Reading an Antibody Interface on a LuxR-Type DNA-Binding Domain

The surface covered by this antibody is a strip of helices and a connecting loop, studded with positively charged side chains and broken by small greasy patches. It belongs to an HTH luxR-type domain-containing protein from Bacteroidota, and domains of this family typically bind DNA. The binder is an antibody Fv, whose two chains are called VH and VL. All structures and outcomes here are computational predictions; nothing has been measured in the laboratory.

Target sequence: MYTGRYWVHLNMHHIPFSAPSVIVFNQRELMILNMIAEGLTNKEIGEKVFSSKRTVDSIRISMLRKSKSRNTAALIACSFRLGILT
Starting design, VH and VL: VH: QVQLVQSGAEVKKPGASVKVSCKASGYDLEYYTTGWFRQAPGQGLEWIGDILAFYGTINYNEIFKGKATMTADTSTNTAYMELSSLRSEDTAVYYCSRFNKDGILDYWGQGTLVTVSS VL: DIQMTQRPDSLSASVGDRVTMSCKSSQSLYSLLDGKNDLTWYQQKPGQPPKLLIYWASTLESGVPDRFSGSGSGTDFTFTISSLQPEDIATYYCQNGNSDPVTFGQGTKVEIK

Computed backbone of the complex, before any changes:
């Protein structure tokens, strides 16, 4: 069966995703990323790692900009898609 | 080059309000926490609070809640701190400073002297 | 609240002398996130804002002369000027960067004999 644009594979999840630019999160960023994924607030994260919430905020902003994510939900989704979170 | 430029000195009467500005250049103020501090004559430094426009978060030192109000205008790259119900003990130099990405106060404004006298 | 206590309150020394001062915090300033102690040292000259010298207890800020150094961990910290210069006349402050409220030591005033 052929229809120009509709010859798109019915199995879309097998179309190769173009390899994105490598996103490298450092150890501090990965630590914060995992805690965000567990639902902790910046204050809770700061208390857990004995650091200020301002430092946590700054690391969170760094990850958003590195991943070009608009918000935390997009960051988490991107991180799972790229295999940074499992 | 990073710079913080504050508004000029103010002389106020008790009960008045004052609004101090802190214009950032060389970086986007939206993405960095701006802290406010005061230093009374011959005294050390005291944290008033801080603001991060990106998340819309504001933290006040408990003793300044209801006294200080912090805002930021990202379109002009400027932070503001307003003090209400001024008293003579509010006479001090007021500083803004930037927390960098590591949470360290790396750049400071030149200071704004606020004098409260009858 | 983390109390920051500096000693001495003031000192007087000659040009070329080694100068040391201490800063003690009422709680540990160690951060698991940074892997470092969140202790910062500032220099303040009369009529000027504080100037960042040292962060994370021992890391020298870019452009700061290497005669300035910091050491210590947990609750006990030391700031050293290896060879005092005339331009080092100032008050030196330590600052808690670990938790709120942000707190400073009362300062150590350094003068030339």
């Amino acid at each position: 069966m052929y229809t120009g644009r509709y010859w798109v594979h019915l199995n879309m999840h097998h179309i190769p995703f173009s390899a994105p630019s490598v996103i490298v999160f450092n150890q501090r960023e990965l630590m914060i990323l995992n805690m965000i994924a567990e639902g902790l607030t910046n204050k809770e994260i700061g208390e857990k790692v004995f650091s200020s919430k301002r430092t946590v905020d700054s690391i969170r902003i760094s990850m958003l900009r590195k991943s070009k994510s608009r918000n935390t939900a997009a960051l988490i989704a991107c991180s799972f898609r790229l295999g940074i979170l499992t | 080059q990073v710079q913080l430029v504050q508004s000029g000195a103010e002389v106020k009467k008790p009960g008045a309000s004052v609004k101090v500005s802190c214009k950032a250049s060389g970086y986007d103020l939206e993405y960095y926490t701006t802290g406010w501090f005061r230093q009374a004559p011959g005294q050390g430094l005291e944290w008033i609070g801080d603001i991060l426009a990106f998340y819309g978060t504001i933290n006040y030192n408990e003793i300044f809640k209801g006294k200080a109000t912090m805002t930021a205008d990202t379109s002009t790259n400027t932070a503001y701190m307003e003090l209400s119900s001024l008293r003579s003990e509010d006479t001090a130099v007021y500083y803004c400073s930037r927390f960098n990405k590591d949470g360290i106060l790396d750049y400071w404004g030149q200071g704004t002297l606020v004098t409260v006298s009858s | 609240d983390i109390q920051m206590t500096q000693r001495p309150d003031s000192l007087s020394a000659s040009v070329g002398d080694r100068v040391t001062m201490s800063c003690k915090s009422s709680q540990s300033l160690y951060s698991l996130l940074d892997g470092k102690n969140d202790l910062t040292w500032y220099q303040q000259k009369p009529g000027q804002p504080p100037k960042l010298l040292i962060y994370w207890a021992s890391t020298l800020e870019s452009g700061v002369p290497d005669r300035f150094s910091g050491s210590g961990s947990g609750t006990d910290f030391t700031f050293t000027i290896s060879s005092l210069q005339p331009e080092d006349i100032a008050t030196y402050y330590c600052q808690n960067g670990n938790s709120d409220p942000v707190t400073f030591g009362q300062g150590t005033k350094v003068e030339i004999k």

Numbering runs sequentially along each chain, and residues named without a chain label belong to the target. The loop Phe50, Ser51 and Ser52 lies at the center, flanked by helical residues including Arg28, Ile32, Val49, Arg54, Asp57, Ile61 and Arg65. In the starting model, VH Asp50 and VL Asp100 form salt bridges with Arg54, while VH Asp102 and VL Asp34 do so with Arg28. VL Leu33 packs among Arg28, Ile32, Val49, Ser51 and Ile59, and VH Leu52, Phe54 and Tyr55 all lie against Ile61. Each candidate below is compared with the parent, meaning the best design so far.

The first candidate carries two neighboring substitutions in CDR-L3, VL G97E and N98Q. In the parent, VL Gly97 makes only slight contact with Ser52, while the side chain of VL Asn98 hydrogen-bonds to the backbone of Phe50 and its backbone pairs with that of Ser52. The candidate is expected to be a stronger binder and becomes the parent. VL Glu97 now forms a salt bridge with Arg54 and hydrogen bonds to Ser52 and Thr55; VL Gln98 keeps both earlier bonds and also packs on Phe50. A negative charge facing Arg54 is a likely contributor, though the two changes are not separated.

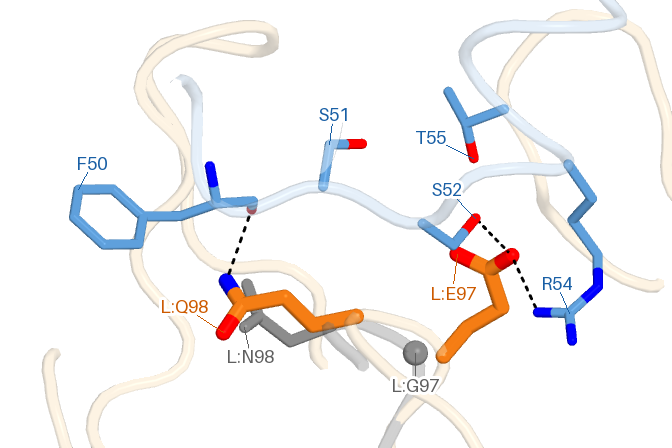
VL G97E and N98Q near Phe50, Ser52, Arg54 and Thr55, with the old side chains in gray, the new ones in orange and the target's residues in blue. Dashes in these pictures mark polar contacts in a single prediction; the text follows the consensus of the predictions, so the two can differ.

The next candidate combines VH Y31M in CDR-H1 with VH L52Y in CDR-H2. VH Tyr31 packs on Ile61 and Arg65, and VH Leu52 on Asp57 and Ile61. This pair is predicted to diminish binding severely, so the parent stays. The model no longer places the binder with confidence, which leaves no new contacts to interpret. One possibility is that the larger, more polar tyrosine fits poorly where leucine sat against Ile61.

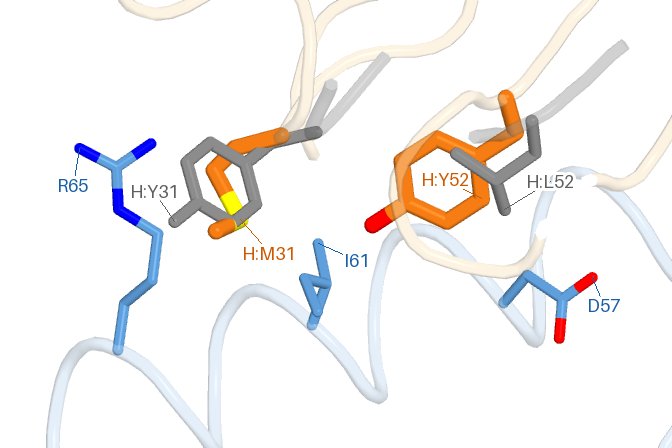
VH Y31M and L52Y, shown with Asp57, Ile61 and Arg65.

A single substitution in CDR-H3 follows, VH G103S. Glycine has no side chain to offer, and VH Gly103 just grazes Thr55. The change is predicted to be advantageous, and the candidate is the new parent. VH Ser103 hydrogen-bonds to both the side chain and the backbone of Thr55. Because nothing else differs, the predicted gain belongs to this substitution, probably through its added hydroxyl group.

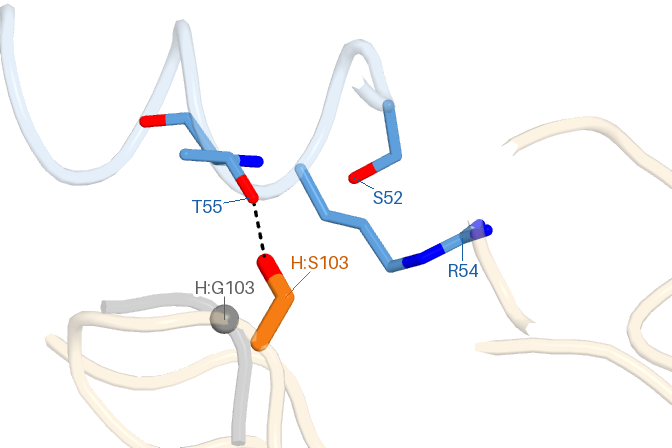
VH G103S beside Ser52, Arg54 and Thr55.

VH N59P in CDR-H2 and VH F99L in CDR-H3 are tried together. VH Asn59 hydrogen-bonds to Lys53, and VH Phe99 packs on Arg54. The candidate ranks far lower than the parent, which is retained. Its binding pose is not confidently predicted. Proline cannot replace the polar side-chain group of asparagine, and leucine lacks the aromatic ring that lay on Arg54; either loss could matter.

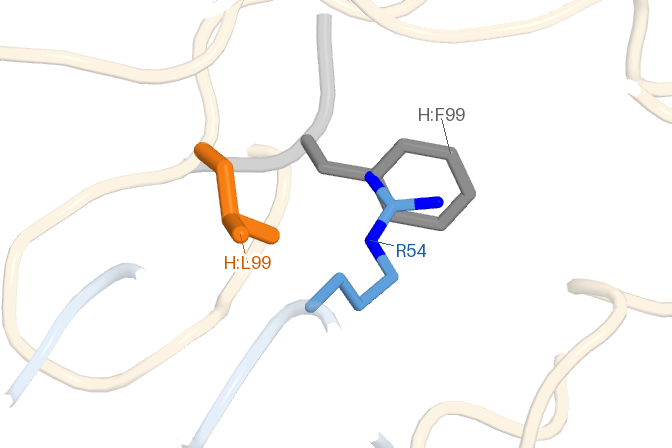
VH F99L next to Arg54.

Four substitutions arrive at once: VH N100Q, D102E and S103R, with VL E97D. VH Asn100 touches Ser58 lightly, VH Asp102 bridges to Arg28, VH Ser103 bonds to Thr55, and VL Glu97 engages Ser52 and Arg54. Together they are expected to make a weaker binder, and the parent does not change. Both shortened or lengthened acids keep their salt bridges, but VH Gln100 and VH Arg103 have no steady contact with the target, and VL Asp100 loses a salt bridge with Lys53. The lost serine bonds, and a new positive charge on a positively charged surface, offer a plausible reason.

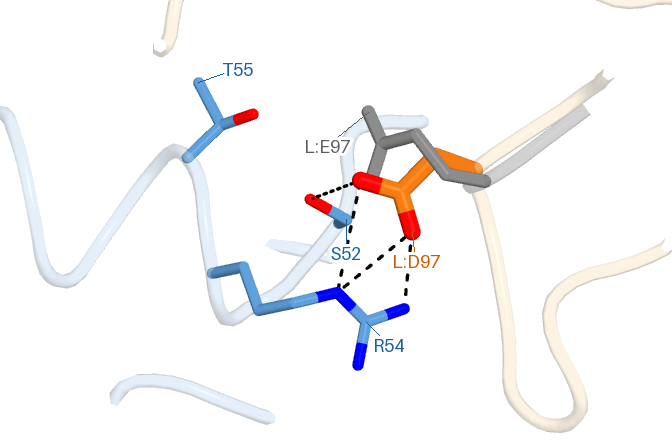
VL E97D, with Ser52, Arg54 and Thr55 drawn.

The following candidate pairs VH F99I with VL L32I. VH Phe99 packs on Arg54; VL Leu32, in CDR-L1, packs on Val49 and Phe50 and shares a backbone hydrogen bond with Val49. Binding is predicted to fall sharply, and the parent carries on. Both isoleucines keep their neighbors' main contacts, and VL Ile32 even reaches Met31. Elsewhere, however, VL Glu97 loses its bonds to Ser52 and Arg54. That loss fits the result, but the contacts do not show which substitution causes it.

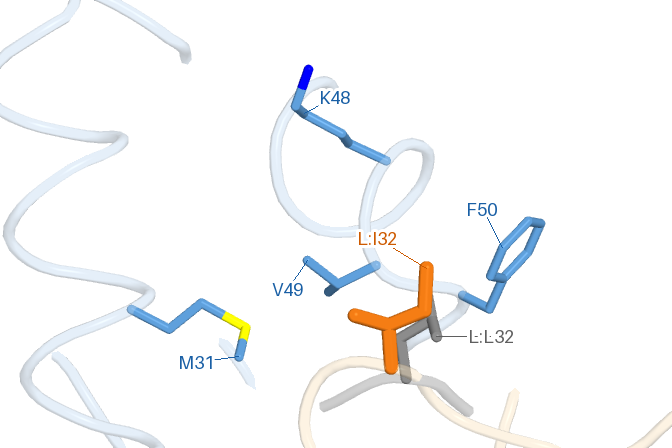
VL L32I among Met31, Val49 and Phe50.

Another set of four spans both chains: VH Y31V and N59Q, VL S31L and L33N. VH Tyr31 packs on Arg65, VH Asn59 bonds to Lys53, the VL Ser31 side chain bonds to the backbone of Phe50, and VL Leu33 fills its largely apolar pocket. The combination is predicted to be very damaging and is not carried forward. No reliable placement of the binder emerges. Polar asparagine in place of VL Leu33, beside Ile32, Val49 and Ile59, is one likely problem among several.

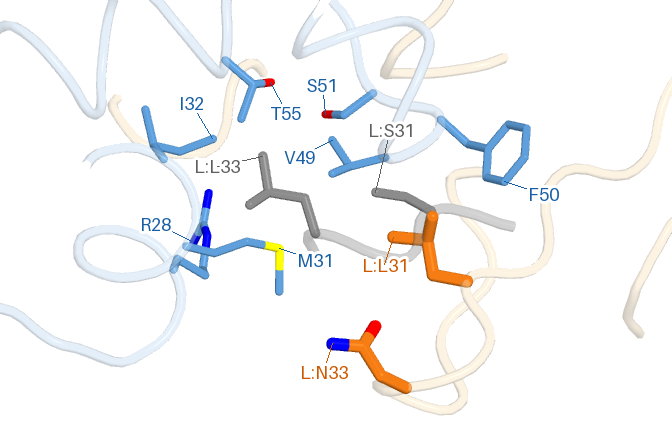
VL S31L and L33N laid onto the earlier design's pose, near Ile32, Val49, Phe50 and Ser51.

VH L52M is then tested alone. VH Leu52 packs on Asp57 and Ile61. The candidate ranks lower, leaving the parent in place. VH Met52 still packs on Ile61 but no longer on Asp57. Both side chains are apolar, so the difference probably lies in shape, with the more flexible methionine filling the site less well.

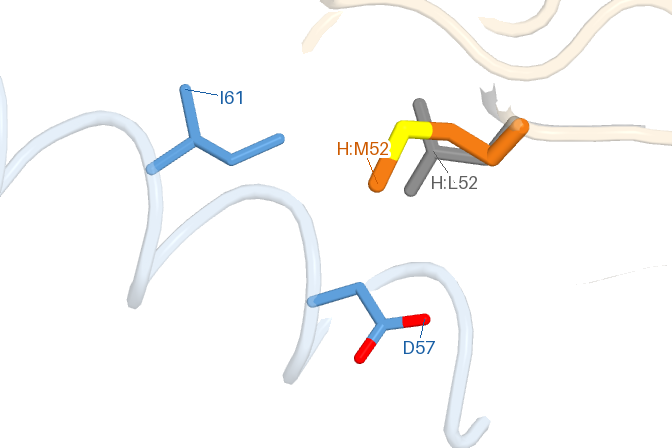
VH L52M facing Asp57 and Ile61.

Also tested alone is VL Q98F. The VL Gln98 side chain bonds to the backbone of Phe50 and packs on that residue, while its backbone pairs with Ser52. The substitution is predicted to be strongly damaging, and the parent is kept. VL Phe98 still packs on Phe50, but both hydrogen bonds are gone. Aromatic contact apparently does not make up for the lost polar ones.

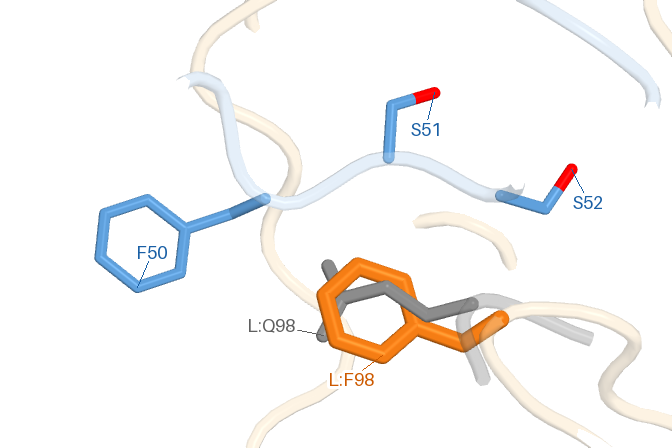
VL Q98F against Phe50, Ser51 and Ser52.

VL Y30T and VL D100P form the next candidate. VL Tyr30 brushes Phe50, whereas VL Asp100 forms salt bridges with Lys53 and Arg54. The pair is expected to be a much weaker binder, so the parent remains. The predicted position of the binder is uncertain. Removing a negative charge that faces two positive ones is the more obvious loss, although VL Y30T cannot be excluded.

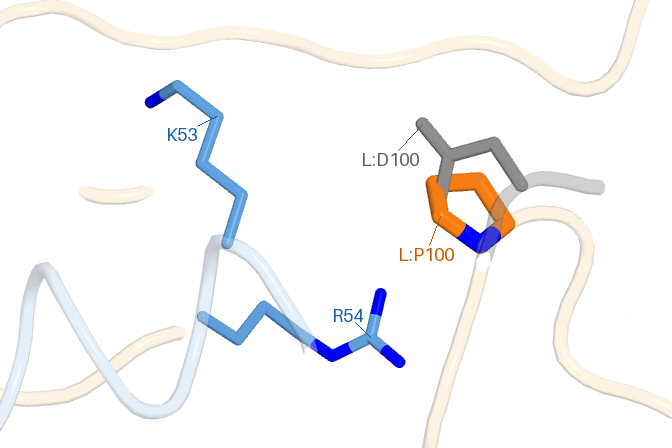
VL D100P with Lys53 and Arg54.

VH L52M returns, now accompanied by VH Y31F. VH Tyr31 packs on Arg65, and VH Leu52 on Asp57 and Ile61. This candidate, too, is predicted to diminish binding, and it is set aside. VH Phe31 has only a slight contact with Ile61, and VH Met52 again keeps Ile61 but not Asp57. Since VH L52M alone already ranks lower, the effect of VH Y31F remains unknown.

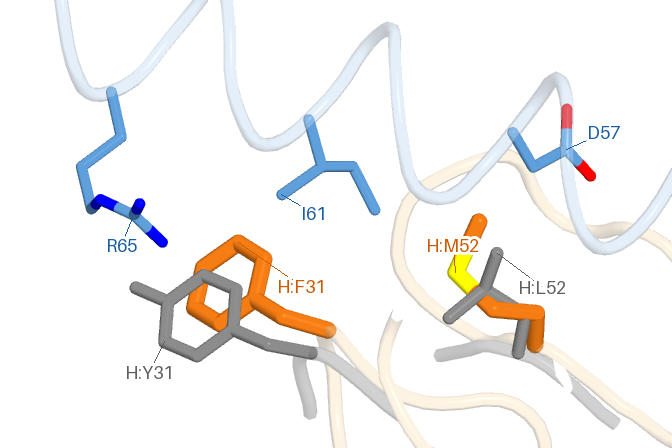
VH Y31F and L52M around Asp57, Ile61 and Arg65.

VH T33R and K101L bring changes to CDR-H1 and CDR-H3. VH Thr33 packs on Arg54, while VH Lys101 sits near Arg65, a pairing of like charges. The candidate is expected to be a weaker binder, and the parent stands. VH Arg33 gains a salt bridge with Asp57, and VH Leu101 lightly touches Arg28, Ser58 and Ser62. These contacts alone do not explain the decline, but placing another arginine against Arg54 may carry a cost in charge repulsion.

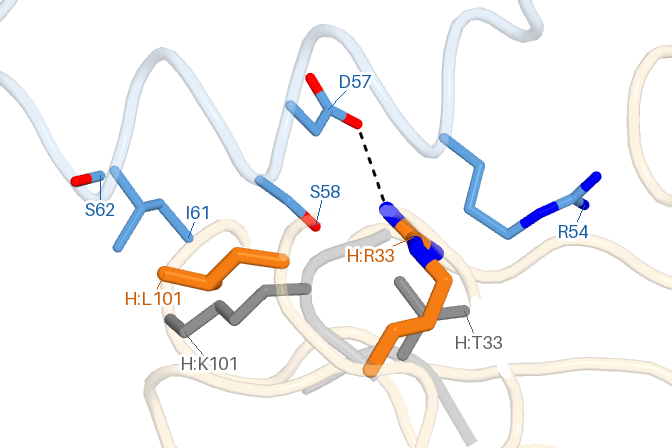
VH T33R and K101L, with Arg54, Asp57, Ser58 and Ile61 in view.

Two adjacent CDR-H2 residues change in VH F54H and Y55F. VH Phe54 packs on Ile61 and Leu64; VH Tyr55 packs on Asp57, Arg60 and Ile61. The candidate ranks higher and takes over as the parent. VH His54 gives up Leu64, but VH Phe55 picks it up while keeping its other contacts. The less polar ring at VH 55 may suit Leu64, though the pair is scored only together.

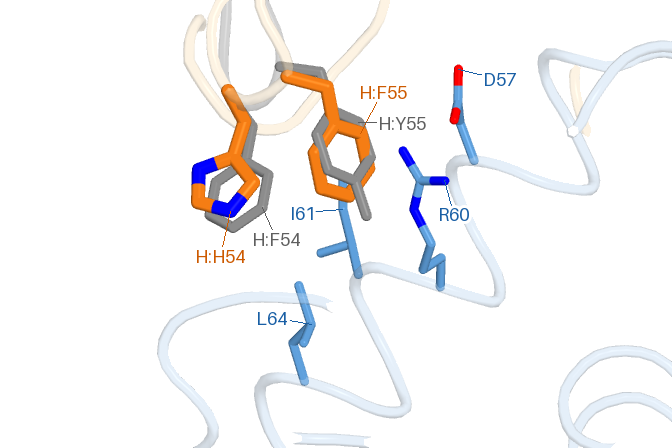
VH F54H and Y55F over Asp57, Arg60, Ile61 and Leu64.

VL L33D and VL D100R alter the charge at two sites. VL Leu33 packs among Arg28, Ile32, Val49, Ser51 and Ile59, and VL Asp100 forms salt bridges with Lys53 and Arg54. Together they are predicted to be severely damaging, and the parent holds. The binder cannot be placed with confidence. A charged group in an apolar pocket and an arginine facing two positive residues both look unfavorable.

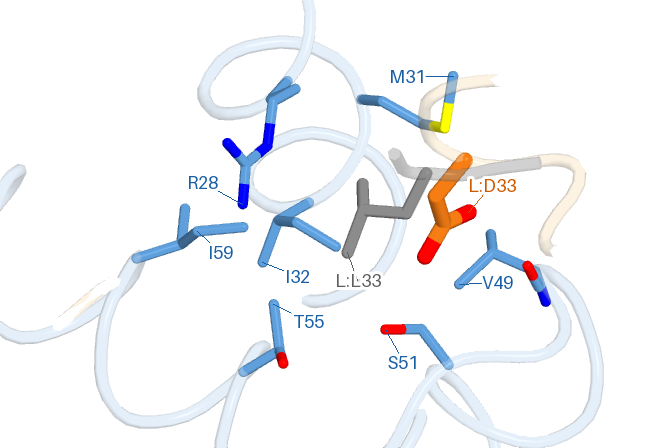
VL L33D laid onto the earlier design's pose, near Arg28, Ile32, Val49 and Ile59.

The next candidate has VH H54F and S103D with VL Y30F and Q98N. VH His54 packs on Ile61, VH Ser103 bonds to Thr55, VL Tyr30 grazes Phe50, and VL Gln98 bonds to Phe50 and Ser52 while packing on Phe50 and Ser51. The set is predicted to diminish binding, so its parent is unchanged. VH Phe54 regains Leu64, and VH Asp103 adds a salt bridge with Arg54. VL Asn98 keeps the hydrogen bonds but loses the packing, which may contribute; the gains evidently do not compensate.

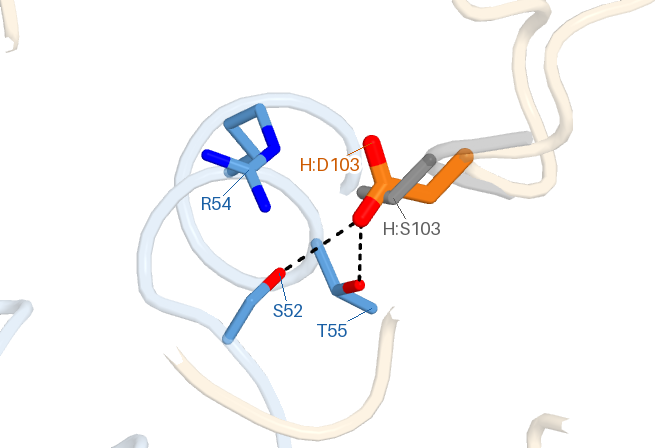
VH S103D close to Ser52, Arg54 and Thr55.

VH H54F appears again, with VH Y31L, VH K101T and VL P101V. VH Tyr31 touches Ile61 weakly, VH His54 packs on it, VH Lys101 lightly meets Ser58 and Ile61, and VL Pro101 has no steady contact. This group is predicted to boost binding and becomes the parent. VH Leu31 packs on Arg65, and VH Phe54 reaches both Ile61 and Leu64. VL Asp100 exchanges its Lys53 salt bridge for hydrogen bonds to the backbones of Lys53 and to Arg54. Greater apolar packing and the loss of a positive charge at VH 101 are plausible contributors, not isolated causes.

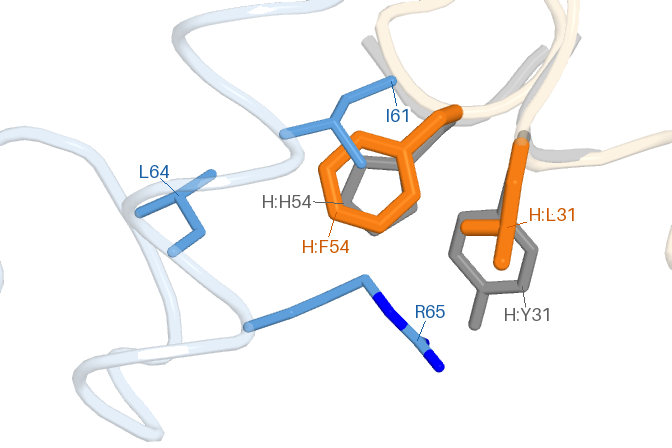
VH Y31L and H54F alongside Ile61, Leu64 and Arg65.

VH N100F is combined with VL S31E. VH Asn100 touches Ser58 slightly, and the VL Ser31 side chain bonds to Ser51 and the backbone of Phe50. The candidate ranks far lower, and the parent is retained. VH Phe100 still only touches Ser58, while VL Glu31 has just slight contact with Phe50 and Ser51. VH Ser103 also loses its bonds to Thr55, and VH Leu31 its packing on Arg65. Lost polar contacts fit the prediction, but neither substitution can be singled out.

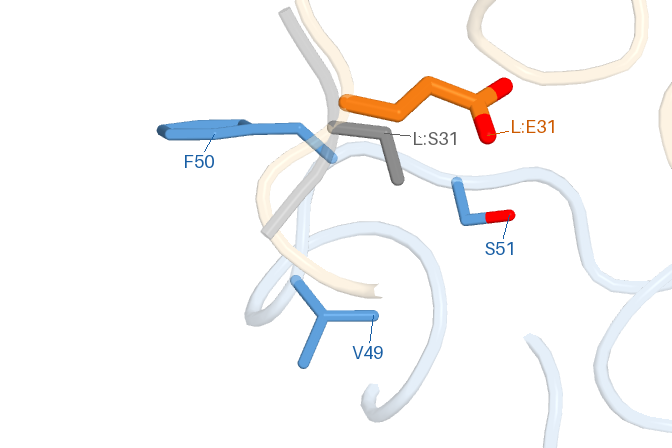
VL S31E beside Val49, Phe50 and Ser51.

The last candidate joins VH D50H and F99W with VL L33T and E97H. VH Asp50 and VL Glu97 form salt bridges with Arg54, VH Phe99 packs on it, and VL Leu33 occupies its apolar pocket. Binding is predicted to drop steeply, and the parent survives. The pose is not confidently modeled. Removing two acids that face Arg54 is a likely part of the cost.

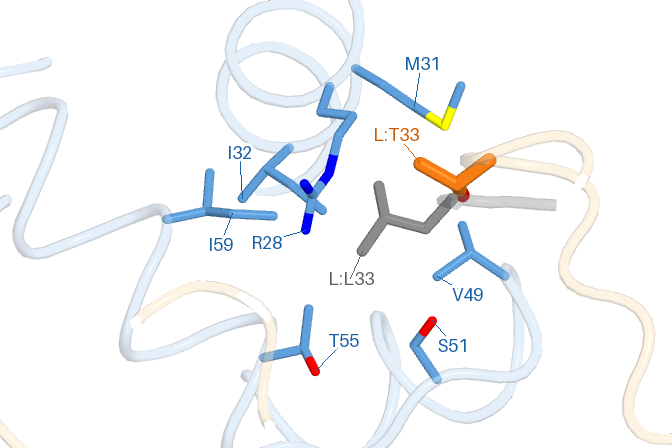
VL L33T laid onto the earlier design's pose, near Arg28, Ile32, Val49 and Ile59.

The best design overall is therefore the parent formed by the candidate with VH Y31L, H54F and K101T and VL P101V. It is predicted to be a far stronger binder than the starting design.

Final design, VH and VL: VH: QVQLVQSGAEVKKPGASVKVSCKASGYDLELYTTGWFRQAPGQGLEWIGDILAFFGTINYNEIFKGKATMTADTSTNTAYMELSSLRSEDTAVYYCSRFNTDSILDYWGQGTLVTVSS VL: DIQMTQRPDSLSASVGDRVTMSCKSSQSLYSLLDGKNDLTWYQQKPGQPPKLLIYWASTLESGVPDRFSGSGSGTDFTFTISSLQPEDIATYYCQNEQSDVVTFGQGTKVEIK

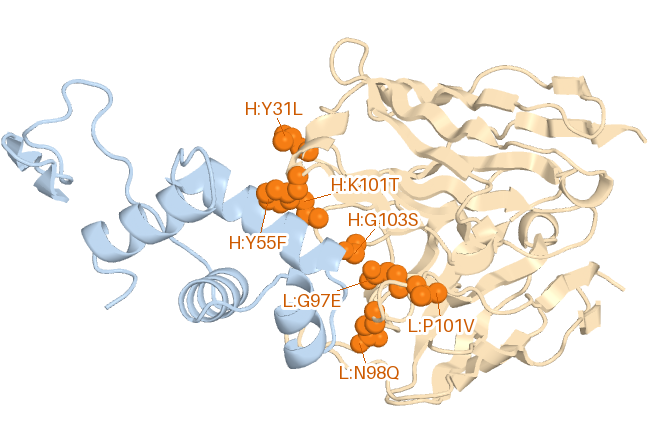
The whole final complex, with the target in pale blue, the binder in pale orange and the side chains that differ from the start as orange spheres.

What this target wants from a binder, according to the predictions, is acid opposite its positive residues and apolar side chains over its greasy patches. VH Asp50, VL Glu97 and VL Asp100 answer Arg54 and its neighbors Lys43 and Lys53, while VH Asp102 and VL Asp34 answer Arg28. Candidates that neutralize or reverse these acids at VH 50, VL 97 or VL 100 all rank far lower, though always with other changes present. A negative charge is not helpful everywhere: VL Glu31 and VL Asp33 both appear in strongly disfavored candidates.

VL Leu33 is best left apolar, since asparagine, aspartate and threonine there each belong to a candidate with a large predicted loss. At VH 52, leucine is favored over methionine in a direct test. Around Ile61 and Leu64, phenylalanine at VH 54 and VH 55 and leucine at VH 31 belong to the best design, but their separate contributions are unknown. VH Phe99 is also worth keeping, because leucine, isoleucine and tryptophan all occur in much weaker predicted combinations.

The loop and the start of the next helix favor small or polar partners that can hydrogen-bond. Serine at VH 103 is clearly preferred to glycine, and glutamine at VL 98 to phenylalanine; VL Ser31 also appears worth preserving. The predictions advise against giving up these bonds for bulk, adding positive charge near the arginines, or judging a substitution by one new contact alone.